Biochemist: The target is hemoglobin from Alphaproteobacteria: MITLLAIAASLALTPAAMPTPPGELPVDPYEVSNSNAGAEPLSDPAVFEAFGGIEGIDRIVDDMVERITVDPRLADIFRASDFVRLRRTLKEQFCYLLGGPCDYTGMPMRSSHADHGITTAEFNALVENLQLAMDAEGVPFRMQNRLLALLAPMQRDIVTR

The starting binder is: GKTEEEVKKLVKQFLDDVEDVYDFFPERYAELGSDELDDDALEDVLWVWKFMYKRLMKQLEED

Predicted complex (target, then binder):
């Protein structure tokens, strides 16, 4: 009796193999948690609204990823990237961090960048492309800086070269 | 170039953005107001400050 309950509880607590989302490449299993997003989410709903909510964040991320695919400063680190996974996990991350109704299902910041290593200059180039996408969406600069403030401490986990 | 009023408006906006940093880094920015700054807090604030400064310089040089 106890043995069956322990097995069921054990299975319920172990990380399950996540189905690979459509169009994405498989990845090694990892523990899914919102804490993997790299910061505590904002509590001011005005910021999420200034980004245009889920739909605005989706447009910003899609625009940002398009910009990074043609940016010569970033070509090497993204040459073999899974852009379908990148778009999805960035949308989740920004939605969660900005206080939206989303869960982050990507890898921890250190683990998600371990294979490719990023320089300070490359990280700053990513943020510049994010700023261009937020500008195109009409996000006020003060609100953009709320997101940048969350990203700032992540440098220590993301920049590994 | 830009008129004196345009320059003043851009500089005022920059100063407002710098002042708002306290709202973005409450724990770390409060430490910057102490006698000894945490290196990580300084790095983070200076990193955001860099983007604000780059934006101001670009705006001042646009026709």
């Amino acid at each position: 009796m106890i043995t069956l309950l322990a097995i069921a509880a054990s299975l319920a607590l172990t990380p399950a193999a996540m189905p690979t989302p459509p169009g994405e490449l498989p990845v090694d299993p990892y523990e899914v948690s919102n804490s993997n997003a790299g910061a505590e989410p904002l509590s001011d709903p005005a910021v999420f609204e200034a980004f245009g909510g889920i739909e605005g964040i989706d447009r910003i991320v899609d625009d940002m990823v398009e910009r990074i695919t043609v940016d010569p400063r970033l070509a090497d680190i993204f040459r073999a990237s899974d852009f379908v996974r990148l778009r999805r996990t960035l949308k989740e991350q920004f939605c969660y961090l900005l206080g939206g109704p989303c869960d982050y299902t990507g890898m921890p910041m250190r683990s998600s960048h371990a294979d490719h290593g990023i320089t300070t200059a490359e990280f700053n180039a990513l943020v510049e492309n994010l700023q261009l996408a937020m500008d195109a969406e009409g996000v006020p600069f003060r609100m953009q800086n709320r997101l940048l403030a969350l990203l700032a401490p992540m440098q220590r986990d993301i920049v590994t070269r | 170039g830009k008129t004196e009023e345009e320059v003043k408006k851009l500089v005022k906006q920059f100063l407002d953005d710098v002042e708002d940093v306290y709202d973005f880094f409450p724990e770390r920015y409060a430490e910057l107001g102490s006698d000894e700054l945490d290196d990580d807090a300084l790095e983070d604030v200076l990193w955001v400050w860099k983007f604000m400064y780059k934006r101001l310089m670009k705006q001042l040089e646009e026709d």

Structural biologist: The structures and binding effects here are all model predictions, so experiments might show something different.

Biochemist: The first trial changes binder phenylalanine 25 to alanine, glutamate 43 to proline and valine 48 to phenylalanine. The originals contact target Ala149, Arg156 and Leu148, respectively. Should we expect improvement?

Structural biologist: No, expect a large decline, with no reliable binding pose. Proline may disrupt the second helix, while the other mutations could leave a gap and cause crowding.

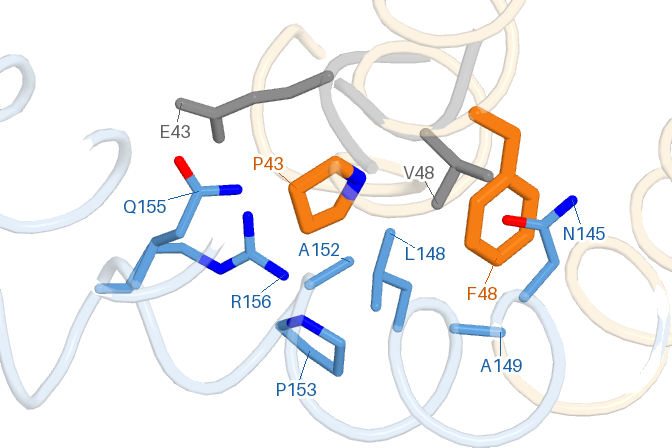
Valine 48 to phenylalanine and glutamate 43 to proline on the earlier pose, near target Leu148 and Arg156, with old side chains gray, new ones orange and target residues blue. Throughout, dashed lines are the polar contacts of just the one model drawn; the discussion ignores those that don't recur across predictions.

Biochemist: Next, tryptophan 47 to arginine, phenylalanine 51 to serine and methionine 52 to isoleucine. Both aromatics contact target Val127 and Leu148, among others; Met52 touches target Phe141. Is predicted binding more or less avid?

Structural biologist: Far less avid, with no convincing complex. Charged and small polar side chains probably cannot replace two rings covering a largely nonpolar patch.

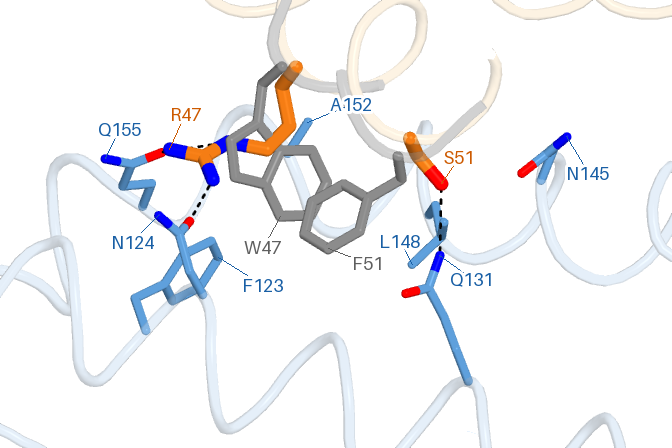
Tryptophan 47 to arginine and phenylalanine 51 to serine, near target Phe123, Asn124 and Leu148.

Biochemist: Take aspartate 20 to valine, valine 48 to methionine and arginine 55 to methionine. Asp20 pairs with target Arg142, Val48 touches target Leu148, and Arg55 meets target Asp135 and Phe141. Does the modelled grip weaken or strengthen?

Structural biologist: It weakens greatly, and the binder finds no dependable placement. Removing two salt bridges is a plausible cause.

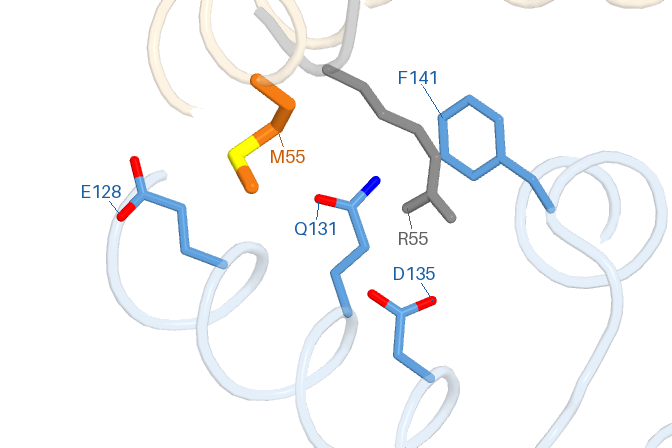
Arginine 55 to methionine, near target Asp135 and Phe141.

Biochemist: Would you expect aspartate 23 to serine to destabilise the complex? Asp23 has no steady target contact.

Structural biologist: No, it is predicted to stabilise it, and this becomes the current lead. Ser23 makes no steady contact either, so the effect seems indirect. Binder Arg28 gains contacts with target Glu40 and Leu150, and Asp20 loses its salt bridge to target Arg142.

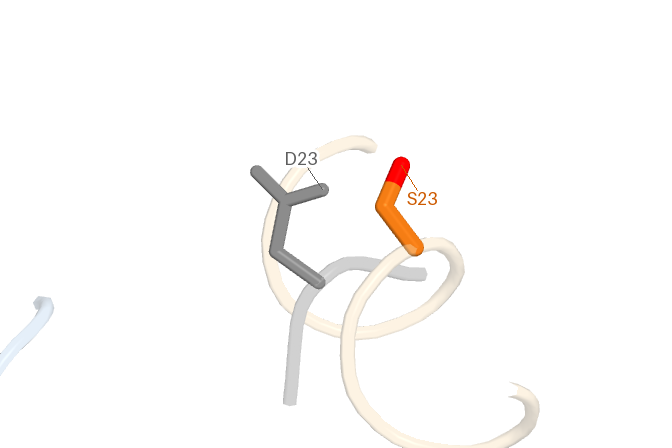
Aspartate 23 to serine, with the old binder laid onto the new pose.

Biochemist: So if I change methionine 57 to lysine, another position without target contacts, does predicted binding go down?

Structural biologist: Yes, it drops. Lys57 also stays clear of the target, so the contacts offer no explanation.

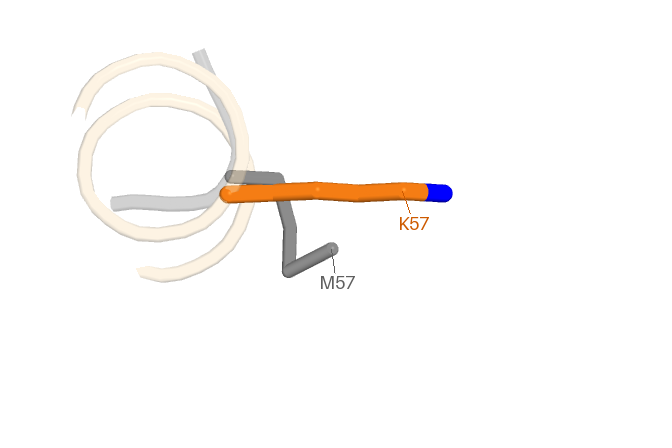
Methionine 57 to lysine.

Biochemist: Consider aspartate 17 to glutamate, phenylalanine 25 to tryptophan and arginine 55 to tyrosine. Asp17 and Arg55 form salt bridges with target Arg142 and Asp135; Phe25 touches target Ala149. Should we expect improvement?

Structural biologist: No, expect a steep decline. Glu17 hydrogen-bonds to the target backbone instead, Trp25 loses contact, and Tyr55 keeps only packing against target Phe141. Any of these losses could contribute.

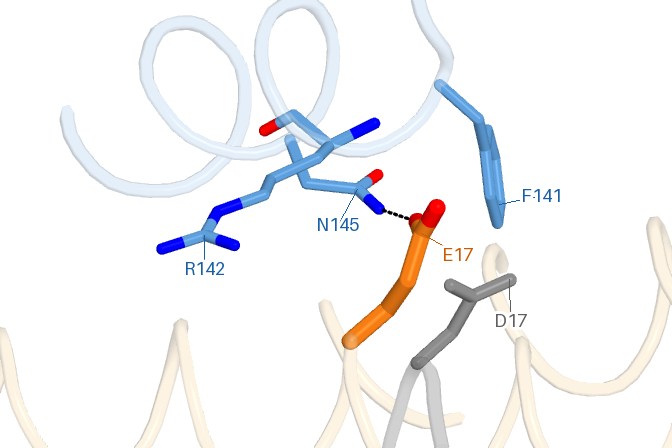
Aspartate 17 to glutamate, near target Phe141 and Arg142.

Biochemist: Now glutamate 31 to asparagine, leucine 32 to valine and aspartate 44 to histidine. Glu31 grazes target Ser43, Leu32 touches target Glu40, and Asp44 pairs with target Arg156. How does predicted avidity compare with the current lead?

Structural biologist: It is much lower. The binder shifts, Asn31 and Val32 lose contact, and His44 hydrogen-bonds to target Asn145. Losing the acid at 44 may remove an anchor.

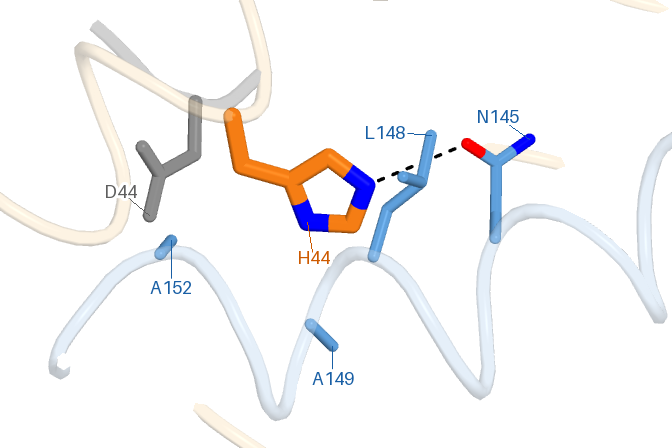
Aspartate 44 to histidine near target Asn145 and Leu148, with the old binder laid onto the new pose.

Biochemist: What of glutamate 31 to lysine, aspartate 44 to lysine and phenylalanine 51 to tryptophan? The acids meet target Ser43 and Arg156, while Phe51 lies against target Val127 and Leu148. Is the modelled grip weaker or stronger?

Structural biologist: Much weaker, with no trustworthy pose. Lys44 could repel target Arg156, and the larger ring may not fit.

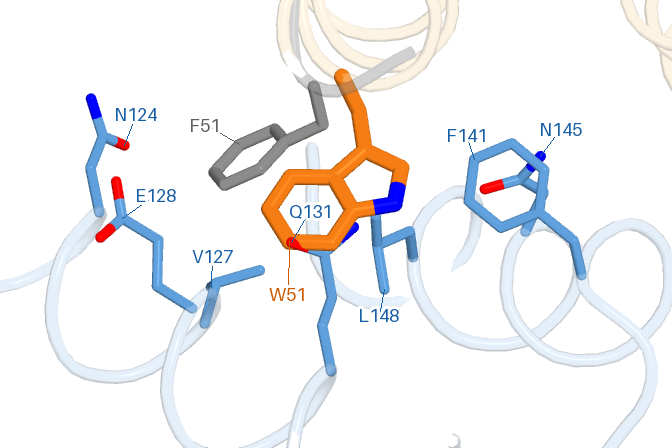
Phenylalanine 51 to tryptophan on the earlier pose, near target Val127, Gln131 and Leu148.

Biochemist: Would phenylalanine 24 to leucine, tyrosine 29 to histidine and aspartate 40 to glutamate destabilise the complex? Phe24 touches target Arg146 and Ala149, Tyr29 has no steady partner, and Asp40 pairs with target Arg156.

Structural biologist: No, predicted stability stays about the same, and the current lead stands. Leu24 and Glu40 keep those partners, probably because each preserves the original chemistry.

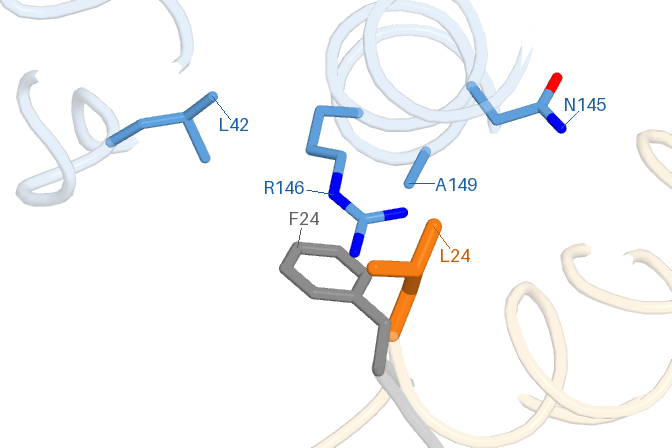
Phenylalanine 24 to leucine, near target Arg146 and Ala149.

Biochemist: If I change aspartate 16 to serine, phenylalanine 24 to tyrosine and glutamate 31 to threonine, does predicted binding go down? The originals contact target Arg142, Arg146 and Ser43, respectively.

Structural biologist: Yes, it falls. Ser16 adds a hydrogen bond to target Arg142 and Tyr24 reaches target Asn145, but Thr31 loses contact. Binder Asp20 also loses its salt bridge with target Arg146, which may help offset the gains.

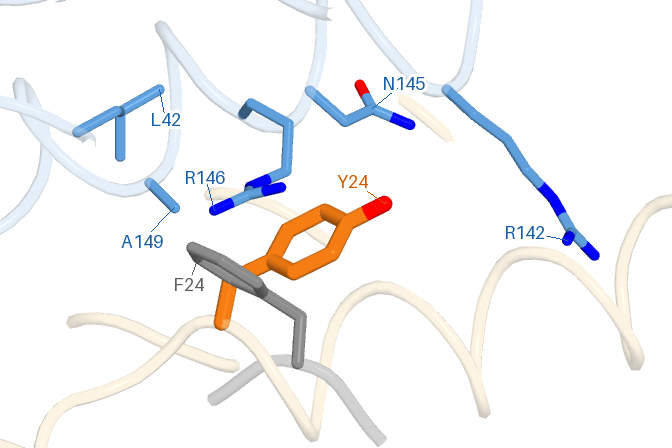
Phenylalanine 24 to tyrosine, near target Asn145, Arg146 and Ala149.

Biochemist: Binder Trp49 has no steady target contact. Should we expect improvement from tryptophan 49 to tyrosine?

Structural biologist: No, expect no meaningful change, so it is not kept. Tyr49 likewise stays off the target, and either ring seems tolerated.

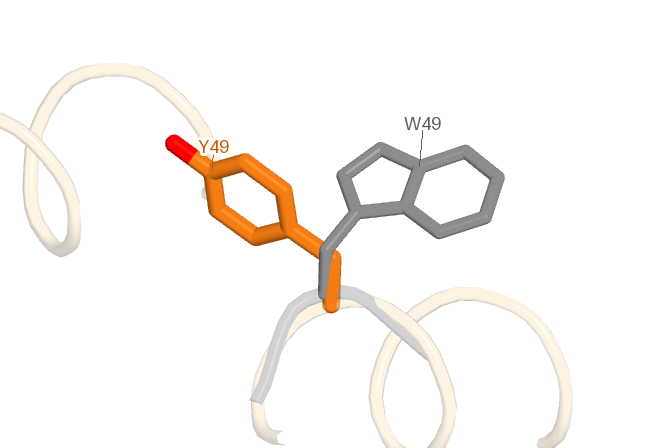
Tryptophan 49 to tyrosine.

Biochemist: Next come valine 18 to leucine, methionine 52 to isoleucine and glutamate 61 to alanine. Only Met52 touches the target, at Phe141. Is predicted binding more or less avid?

Structural biologist: More avid, and all three enter the current lead. Ile52 still meets target Phe141, the other two make no steady contact, and binder Arg28 gains a hydrogen bond to the backbone of target Pro41. Better packing within the binder is possible, but no single mutation can be credited.

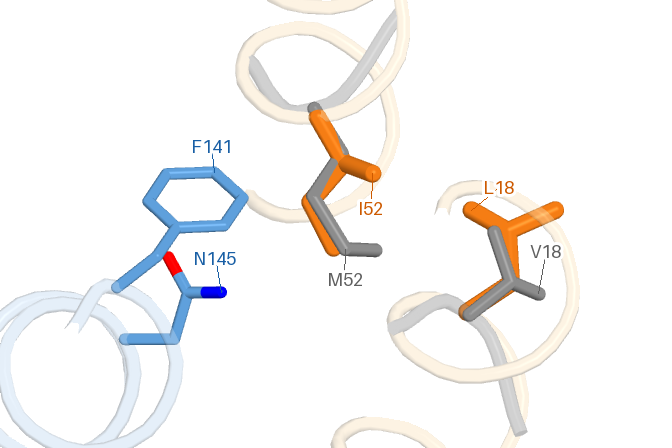
Methionine 52 to isoleucine and valine 18 to leucine, with target Phe141 and Asn145.

Biochemist: Does arginine 55 to lysine weaken or strengthen the modelled grip? Arg55 pairs with target Asp135 and rests on target Phe141.

Structural biologist: It weakens it. Lys55 keeps the packing but loses the salt bridge. Charge alone seems insufficient; arginine's longer reach and broad guanidinium group probably matter.

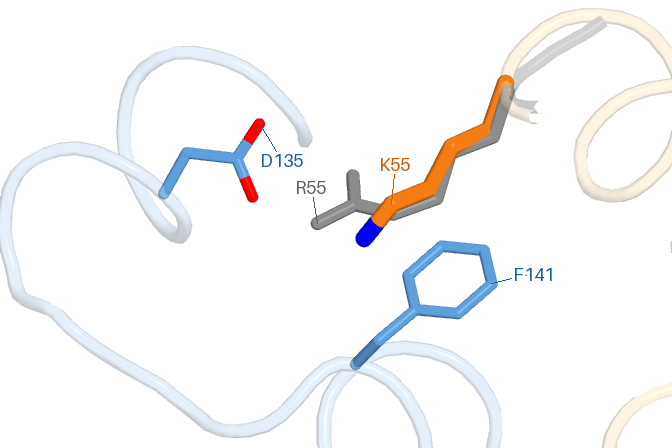
Arginine 55 to lysine, near target Asp135 and Phe141.

Biochemist: Would aspartate 40 to glutamate, glutamate 43 to isoleucine and isoleucine 52 to leucine destabilise the complex? Both acids pair with target Arg156; Ile52 touches target Phe141.

Structural biologist: Yes, it is predicted to be less stable. Glu40 and Leu52 keep their partners, while Ile43 has none. That lost salt bridge is the likeliest cause, though it is not isolated.

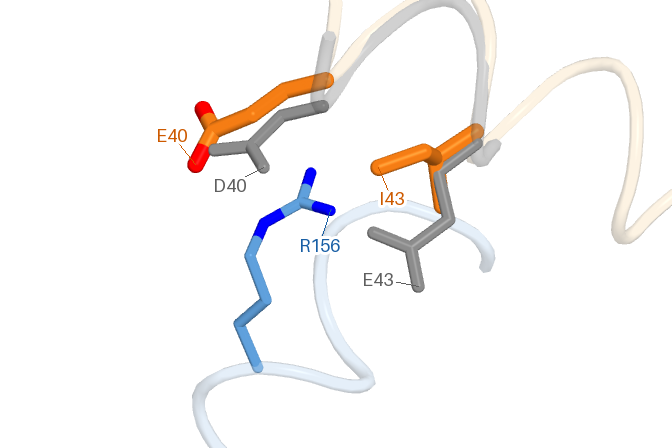
Aspartate 40 to glutamate and glutamate 43 to isoleucine, near target Arg156.

Biochemist: If I change aspartate 17 to asparagine, does predicted binding go down? Asp17 touches target Phe141 and pairs with target Arg142.

Structural biologist: Yes, it drops. Asn17 keeps the packing but loses the salt bridge, and binder Arg28 lets go of the target loop. With the shape so similar, the missing charge is probably responsible.

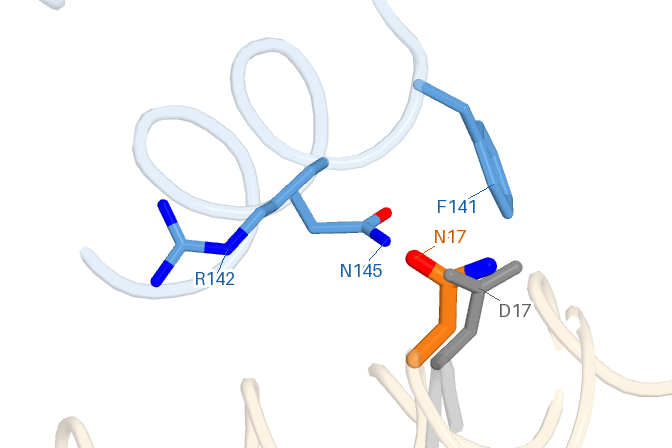
Aspartate 17 to asparagine, near target Phe141 and Arg142.

Biochemist: Should we expect improvement from valine 11 to isoleucine? Val11 has no steady target contact.

Structural biologist: No, expect essentially no change, and the current lead stays. Ile11 also remains off the interface, where the extra carbon seems harmless.

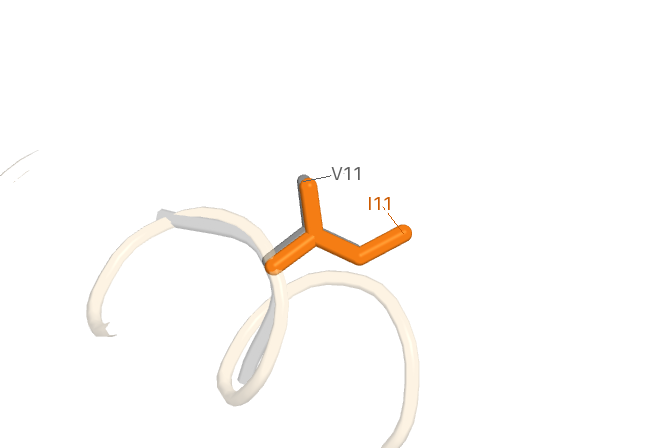
Valine 11 to isoleucine.

Biochemist: Now combine valine 11 to isoleucine, aspartate 17 to asparagine and alanine 30 to glycine. Only Asp17 contacts the target, at Phe141 and Arg142. Is predicted binding more or less avid?

Structural biologist: Less avid. Asn17 again lacks the salt bridge, consistent with its result alone, and Gly30 might also loosen the first helix.

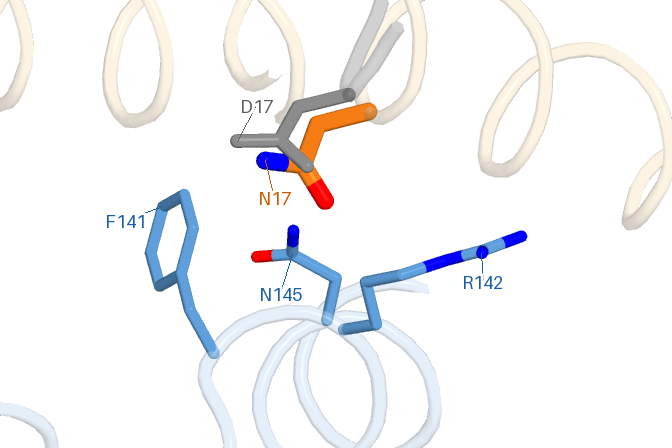
Aspartate 17 to asparagine, with target Phe141, Arg142 and Asn145.

Biochemist: Which design is best overall?

Structural biologist: The one carrying Leu18, Ser23, Ile52 and Ala61, predicted to bind far better than the start: GKTEEEVKKLVKQFLDDLEDVYSFFPERYAELGSDELDDDALEDVLWVWKFIYKRLMKQLAED

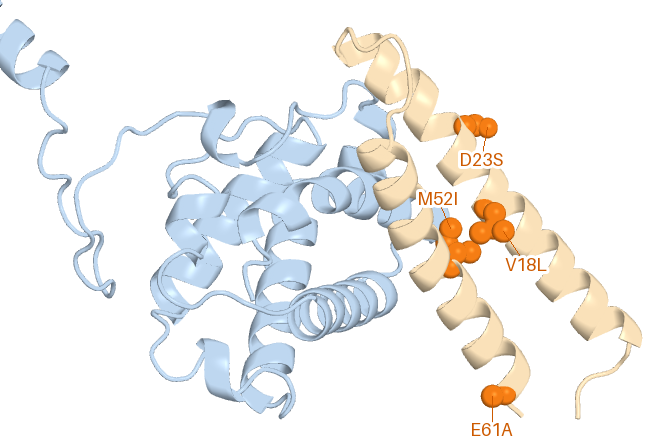
The final complex, with the target pale blue, the binder pale orange and side chains that differ from the start as orange spheres.

Biochemist: What does this target want from a binder?

Structural biologist: The predictions favor a nonpolar centre ringed by complementary charges. Binder Trp47, Val48 and Phe51 cover the patch around target Leu148, with Trp47 also hydrogen-bonding to target Asn124 and Gln155. Binder Ile52 meets target Phe141, and Phe24 and Phe25 meet target Ala149, though leucine seems tolerated at 24.

Around these, they favor acids at binder 17 and 20 for target Arg142 and Arg146, and at 40, 43 and 44 for target Arg156. Binder Lys54 pairs with target Glu128, Arg55 with target Asp135, and Arg28 holds the target loop backbone at Glu40 and Pro41.

Avoid neutralising Asp17 or replacing Arg55, even with lysine. Combined mutations also warn, less conclusively, against removing the acids at 43 and 44 or altering the central aromatics. Positions outside the interface deserve attention too, since serine at 23 improves predicted binding while lysine at 57 reduces it.